# Minibinder variants against surfactant protein B

The target is surfactant protein B from Strongyloidea.

Target sequence: MFAFTAFVILIAAADKVPRDHLDGPYCHMCEVIMNNVRGDFNYDFSNVSPSQLLAKIFYECDQNLAGPANMRCHQIAKDNLMLIYSDLQAGKGAYFICQQLSLC

Starting binder sequence: QNELKGVKATPEEREIVLDSLENSVRKWGEEVGRAEEMLEKFEEAAARLRALPPDEFFDGVMRAFSEFRAEHERLAAQ

Co-folded model of the target and the binder:
Amino acid sequence: MFAFTAFVILIAAADKVPRDHLDGPYCHMCEVIMNNVRGDFNYDFSNVSPSQLLAKIFYECDQNLAGPANMRCHQIAKDNLMLIYSDLQAGKGAYFICQQLSLC
Amino acid sequence: QNELKGVKATPEEREIVLDSLENSVRKWGEEVGRAEEMLEKFEEAAARLRALPPDEFFDGVMRAFSEFRAEHERLAAQ
Repeated sequence: MFAFTAFVILIAAADKVPRDHLDGPYCHMCEVIMNNVRGDFNYDFSNVSPSQLLAKIFYECDQNLAGPANMRCHQIAKDNLMLIYSDLQAGKGAYFICQQLSLC
Repeated sequence: QNELKGVKATPEEREIVLDSLENSVRKWGEEVGRAEEMLEKFEEAAARLRALPPDEFFDGVMRAFSEFRAEHERLAAQ
């Protein structure tokens, strides 16, 4: 049995939920938020300040999450603002950034 | 300063940004067993950063972040 084929079969067999439910809602949601942030700034952070970035991340948290998950989103953004900012300015993608945040 | 167009940091923004820098420096120091040393360097850098004009603050923090990240990478490679 090929490992890739078995992997696909296991995902499909578990999958009355889409294949990426194993990533957890925070990994996919982190990627959604980061991609929305990247797109809103046209993938160019050379003229974006850290405070402008934080405000945009807060907006995306508020649009996509509620209650304790939203509060956690705000706290993660504040605690890691400079890491996220530096990675965005270096042109890193959402998945890389979300791995650095330990959400993927 | 073409990356940060002289945006002025408010006192609240400065504290949020400095707290984030401190958090990164603490984590990096812990990973290489030098948390006390690196946090002492952070305190020195933070004093210099707080003395910057508001329209130079974000650029200054970015430079400091890059320097701490590079130092961590060097130490982690040893």

All structures and outcomes described here come from computational prediction, and none has been measured.

## Round 1: S20M + F65M

Should S20M + F65M be adopted, the target is predicted to be held far more weakly than by the starting design, which serves as the reference.

In the reference, binder Ser20 on helix 1 hydrogen-bonds to the backbone of target Asp79, Leu81 and Met82. Binder Phe65 on helix 3 rests against target Met82, Leu83 and Ser86. The variant cannot be placed reliably on the target. Methionine supplies neither the hydroxyl nor the aromatic ring, so either swap could be responsible, and neither is kept.

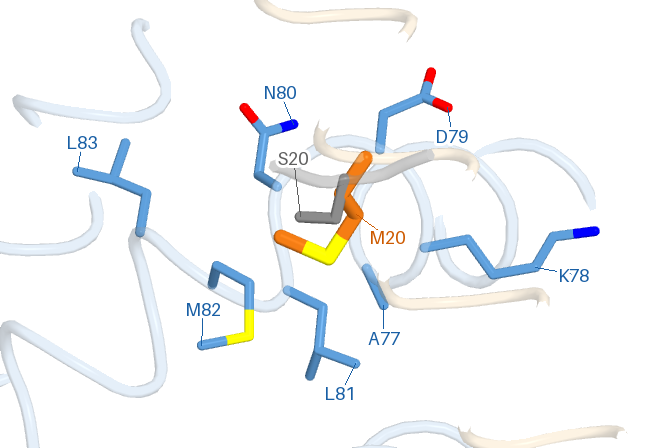
S20M laid onto the earlier design's pose, with the old side chain in gray, the new one in orange and target residues, including Asp79, Leu81 and Met82, in blue. Dashes in these pictures mark polar contacts in a single prediction; some don't hold up in repeat predictions, and the text doesn't count them.

## Round 2: F58L

Bearing the F58L substitution, the binder is expected to bind the target much less strongly.

Binder Phe58, on helix 3, lies against target Ser49 and Pro50, where a loop runs into a helix. With leucine, no dependable binding arrangement emerges. Aromatic rings often stack well on proline, which may be why a smaller aliphatic side chain is a poor substitute. The reference is unchanged.

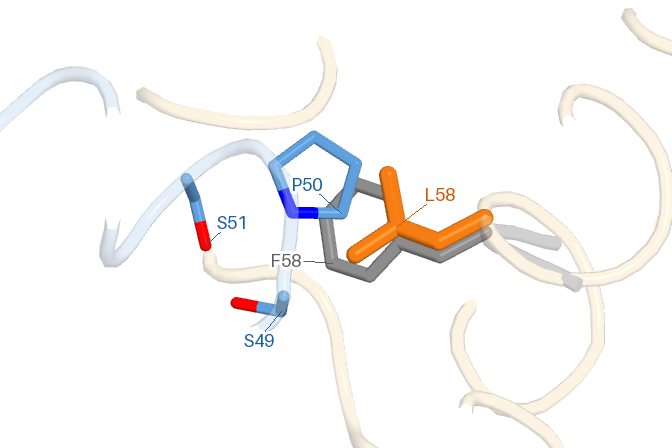
F58L laid onto the earlier design's pose, beside target Ser49, Pro50 and Ser51.

## Round 3: M62W

The M62W mutation severely compromises predicted affinity for the target.

Binder Met62 sits on helix 3 between the two interface phenylalanines and contacts target Tyr85 and Ser86. The tryptophan variant's position on the target is too uncertain for its contacts to be read. A plausible explanation is that the broad, rigid indole needs more room than this spot offers. The swap is dropped.

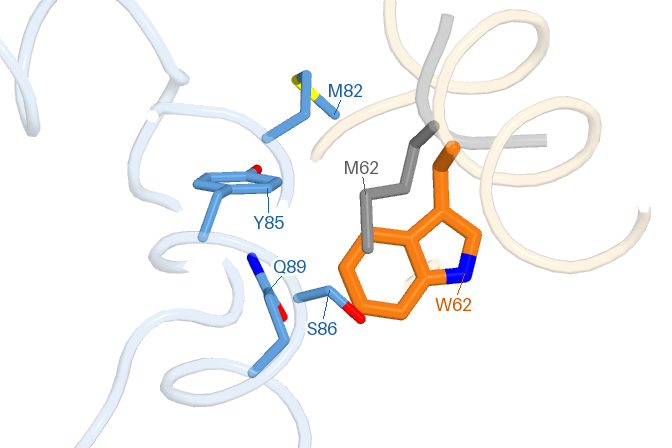
M62W with target Met82, Tyr85, Ser86 and Gln89.

## Round 4: F58Q

In the event of F58Q, affinity for the target is expected to decrease sharply.

Glutamine puts a flexible, polar side chain where binder Phe58 covers target Ser49 and Pro50, and the modelled complex becomes unreliable. Since hydrophobic leucine also fares badly, the likelier common cause is loss of the ring, rather than polarity alone. Phe58 stays.

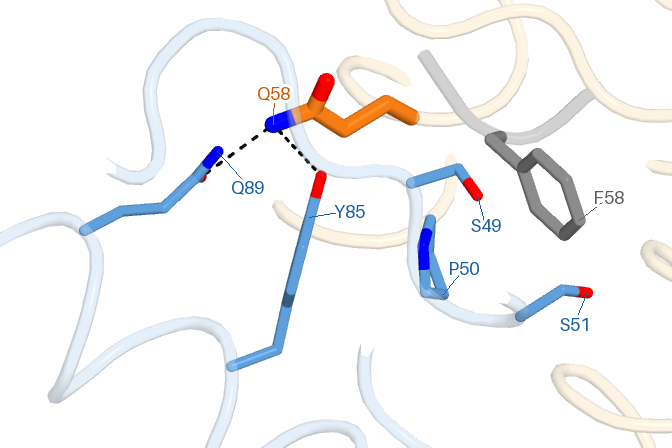
F58Q with target Ser49, Pro50, Ser51, Tyr85 and Gln89.

## Round 5: S66N

With S66N, the binder is predicted to bind the target more avidly.

Binder Ser66, on helix 3, has no consistent contact with the target, whereas the longer asparagine just grazes target Ser86. A turn away, binder Met62 gains contact with target Met82. The swap may help helix 3 settle against the target, although such modest changes explain the gain only in part. The S66N variant becomes the reference.

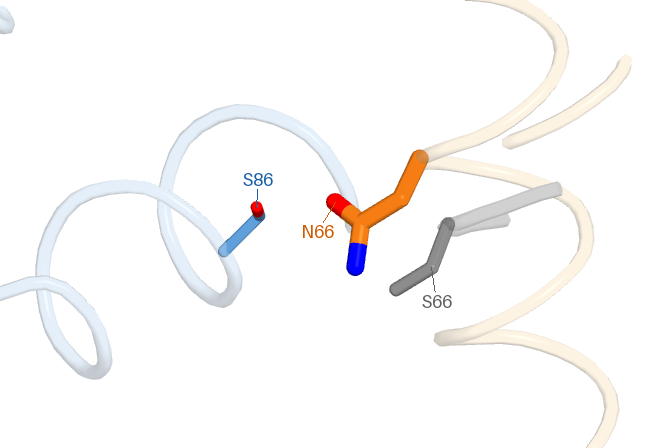
S66N beside target Ser86.

## Round 6: V17N

Consider V17N. Relative to the reference, the computed affinity of this binder for the target is greatly lowered.

Binder Val17, on helix 1, nestles against target Pro50 and Met82. The asparagine variant yields no trustworthy complex. The two side chains are similar in size, which suggests that the trouble lies in burying a polar amide between nonpolar partners. Valine is retained.

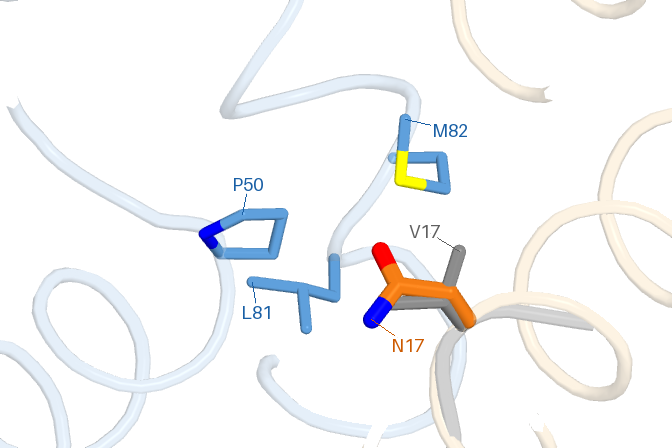
V17N laid onto the earlier design's pose, with target Pro50, Leu81 and Met82.

## Round 7: R69K

Should R69K be adopted, the target is expected to be held more weakly.

Binder Arg69, on helix 3, forms a salt bridge with target Asp87 and a hydrogen bond with target Gln100. Lysine maintains neither, and binder Met62 also loses contact with target Met82. Positive charge alone appears insufficient: arginine's longer reach and broad hydrogen-bonding tip probably matter too. The reference keeps its arginine.

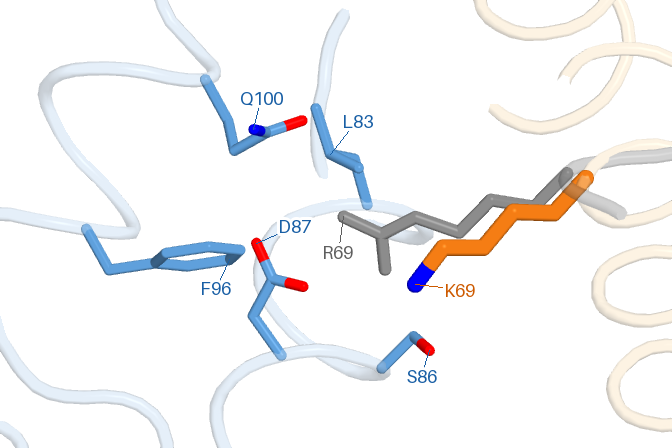
R69K among target residues including Ser86, Asp87 and Gln100.

## Round 8: F65G

Bearing the F65G substitution, the binder is predicted to bind the target far less strongly.

Glycine removes the ring that covers target Met82, Leu83 and Ser86 and makes no lasting contact itself. On helix 1, binder Leu21 now meets target Met82, and binder Ser24 and Lys27 reach target Leu83. Meanwhile, binder Ser20 and Asn23 each lose an interaction with target Asp79, and binder Met62 leaves target Met82. The new contacts apparently cannot make up for the missing ring, and the swap is discarded.

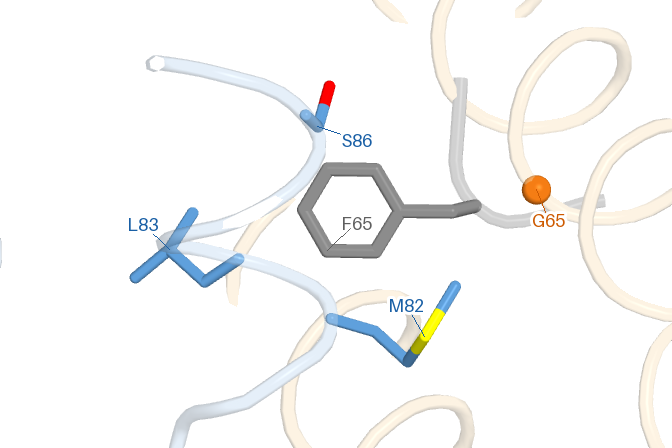
F65G with target Met82, Leu83 and Ser86.

## Round 9: S24V + F65Y

The S24V + F65Y double mutation heavily compromises modelled affinity for the target.

Binder Ser24, on helix 1, only brushes target Leu83, and valine adds a faint touch on target Asp79. Binder Tyr65 covers the same residues as phenylalanine. However, hydrogen bonds from binder Ser20 to target Asp79 and from binder Arg69 to target Gln100 disappear, as does binder Met62's contact with target Met82. Binder Glu3 gains packing against target Ser46. Tyrosine's hydroxyl may be hard to accommodate, but its effect cannot be separated from valine's. Neither swap is kept.

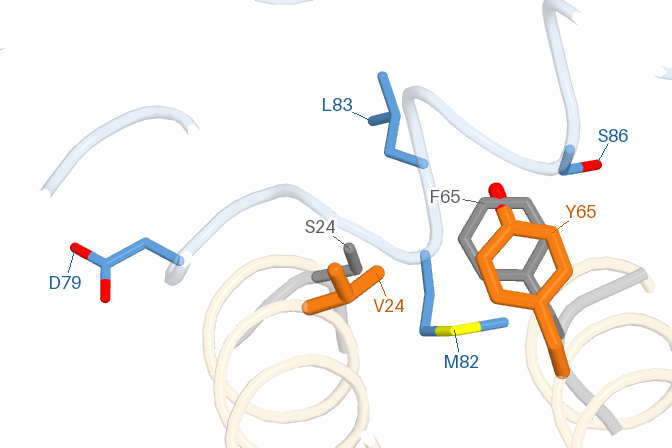
S24V + F65Y with target Asp79, Met82, Leu83 and Ser86.

## Round 10: F58V + F65L

In the event of F58V + F65L, affinity for the target is predicted to fall steeply.

Smaller aliphatic groups replace both binder Phe58, which lies on target Pro50, and binder Phe65, which lies on target Met82, Leu83 and Ser86. No credible docking results. This agrees with the earlier losses at both positions, though the pair does not reveal each swap's share. The reference stands.

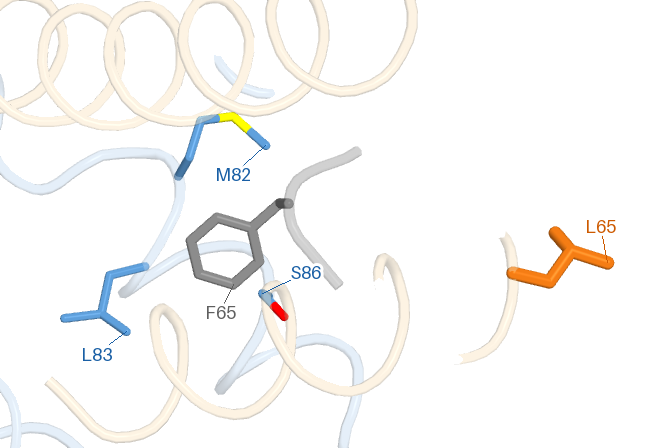
F65L laid onto the earlier design's pose, with target Met82, Leu83 and Ser86.

## Round 11: M62I

With M62I, the binder is expected to bind the target more avidly.

Binder Met62 touches target Met82, Tyr85 and Ser86. Isoleucine keeps only the Tyr85 contact, while binder Phe58 picks up target Ser49. A side chain can therefore touch less of the target and still be favored. Taken with the tryptophan result, this suggests that a compact hydrophobic residue lets its neighbors on helix 3 sit better. M62I joins S66N in the new reference.

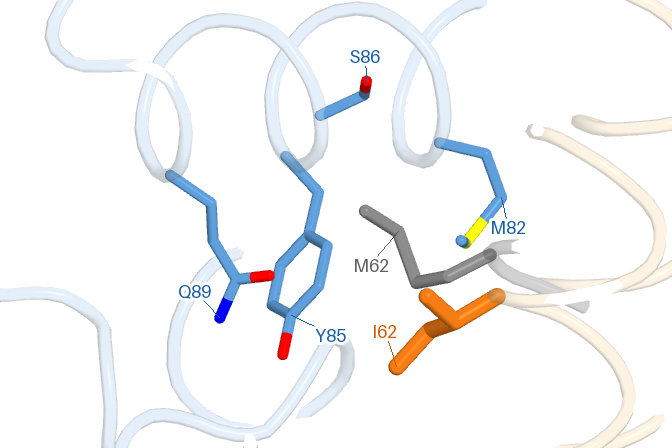
M62I with target Met82, Tyr85, Ser86 and Gln89.

## Round 12: F65W

Consider F65W. Relative to the reference, predicted affinity for the target is lowered by a wide margin.

Binder Trp65 retains phenylalanine's contacts with target Met82, Leu83 and Ser86, and even adds a hydrogen bond to Ser86. Binder Glu3 also gains packing against target Ser46. Yet binder Arg69 loses its salt bridge to target Asp87, and binder Leu4 comes away from target Val48. The larger ring may shift the binder enough to disturb these other anchors. The swap is not taken up.

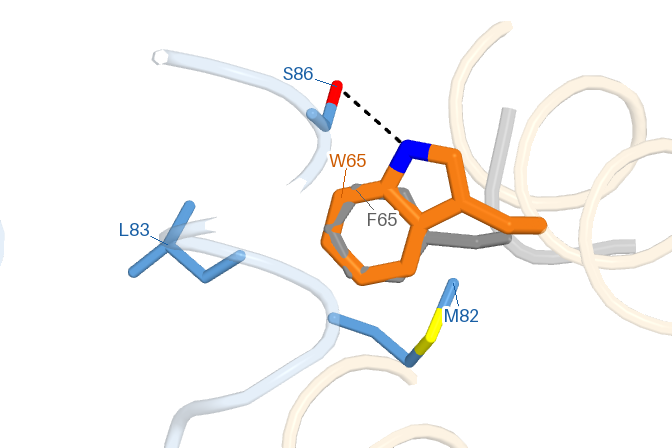
F65W with target Met82, Leu83 and Ser86.

## Round 13: F65I

Should F65I be adopted, the predicted hold on the target becomes far weaker.

Binder Ile65 still reaches target Met82 and Ser86 but misses Leu83, which binder Trp28 now contacts. Binder Lys27 gains a hydrogen bond to target Asn80, while binder Leu4 and Phe58 lose target Val48 and Ser49, respectively. A short, branched side chain seems unable to span this patch as the flat phenyl ring does. Phe65 stays.

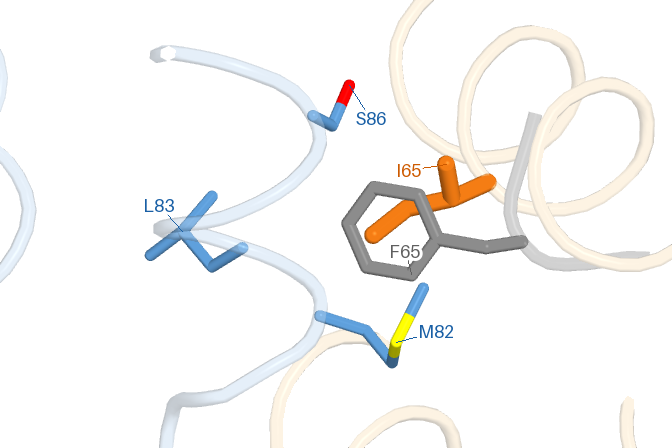
F65I with target Met82, Leu83 and Ser86.

## Round 14: E3F

Bearing the E3F substitution, the binder is predicted to bind the target with roughly unchanged strength.

Glu3, in the binder's N-terminal loop, makes a backbone-to-backbone hydrogen bond with target Ser46. With phenylalanine, that bond gives way to glancing contacts with target Asn47 and Val48. The position appears tolerant, with little need for glutamate's charge and little use for a ring. The reference is unchanged.

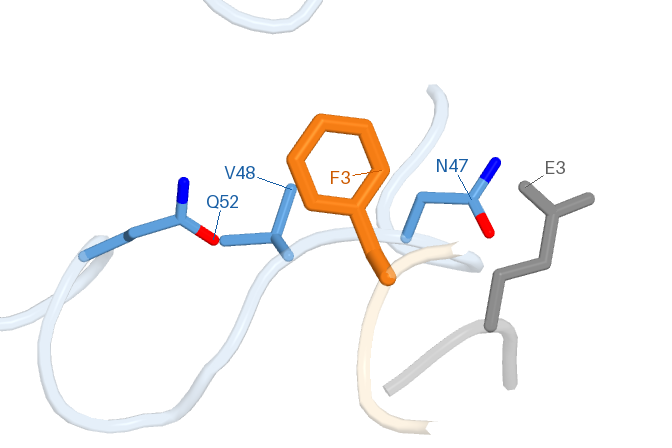
E3F with the old binder laid onto the new pose, beside target Asn47, Val48 and Gln52.

## Round 15: N23E

The N23E mutation compromises computed affinity for the target.

Binder Asn23, on helix 1, leans on target Asp79 and hydrogen-bonds to its backbone. Glutamate stays in contact but loses that bond and brings a negative charge close to the aspartate. Repulsion and the loss of a hydrogen-bond donor probably both contribute. Asparagine is retained.

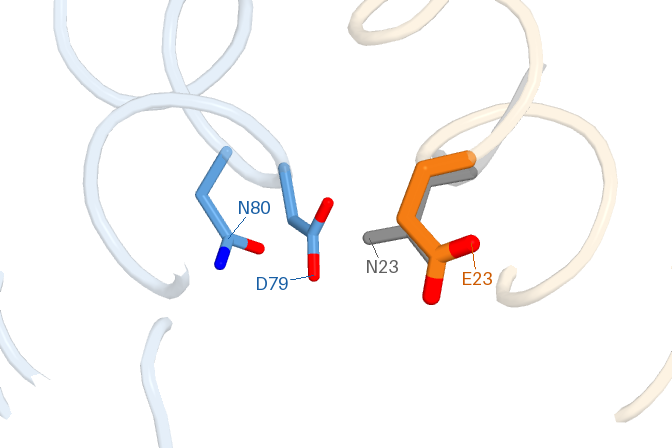
N23E beside target Asp79 and Asn80.

## Round 16: E3N + L21M

In the event of E3N + L21M, affinity for the target is expected to increase.

Binder Asn3 preserves the backbone hydrogen bond with target Ser46 and adds a hydrogen bond to target Asn47. On helix 1, binder Met21 only skims target Met82, as leucine does. Binder Ser20 gains contact with target Asn80 but gives up its bonds to the backbone of target Asp79 and Leu81. The new loop bond is a plausible contributor, but neither swap is tested alone. Both are carried forward.

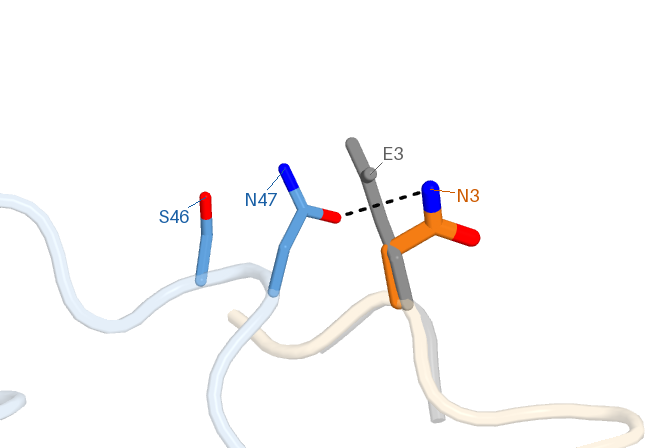
E3N beside target Ser46 and Asn47.

## The final design

The best design of the series carries E3N + L21M + M62I + S66N. It is predicted to bind far better than the starting design, and its interface is modelled with confidence.

Final binder sequence: QNNLKGVKATPEEREIVLDSMENSVRKWGEEVGRAEEMLEKFEEAAARLRALPPDEFFDGVIRAFNEFRAEHERLAAQ

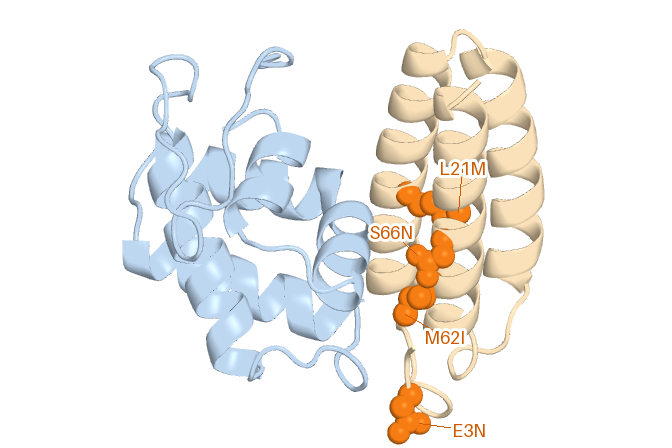
The whole final complex, with the target in pale blue, the binder in pale orange and side chains that differ from the start as orange spheres.

## What this target wants from a binder

The predictions favor a closely fitted hydrophobic face on binder helix 3. Phenylalanine is preferred at position 58, against target Ser49 and Pro50, and at 65, across target Met82, Leu83 and Ser86. Between them, compact Ile62 meets target Pro50 and Tyr85 in the final model. On helix 1, nonpolar Val17 also covers target Met82.

Around this core, they favor well-placed polar groups. Binder Ser20 and Asn23 hydrogen-bond to the target backbone, binder Asn66 bonds to target Ser86, and binder Arg69 pairs with target Asp87. Binder Asn3 engages the target loop at Ser46 and Asn47, though its benefit is seen only together with L21M. Binder Leu4, Glu13 and Ile16 also contact the target, but their preferences are untested.

The predictions argue against removing either phenyl ring, placing tryptophan at binder position 62 or 65, putting a polar amide at 17, shortening Arg69 to lysine, or setting an acid at 23 beside target Asp79.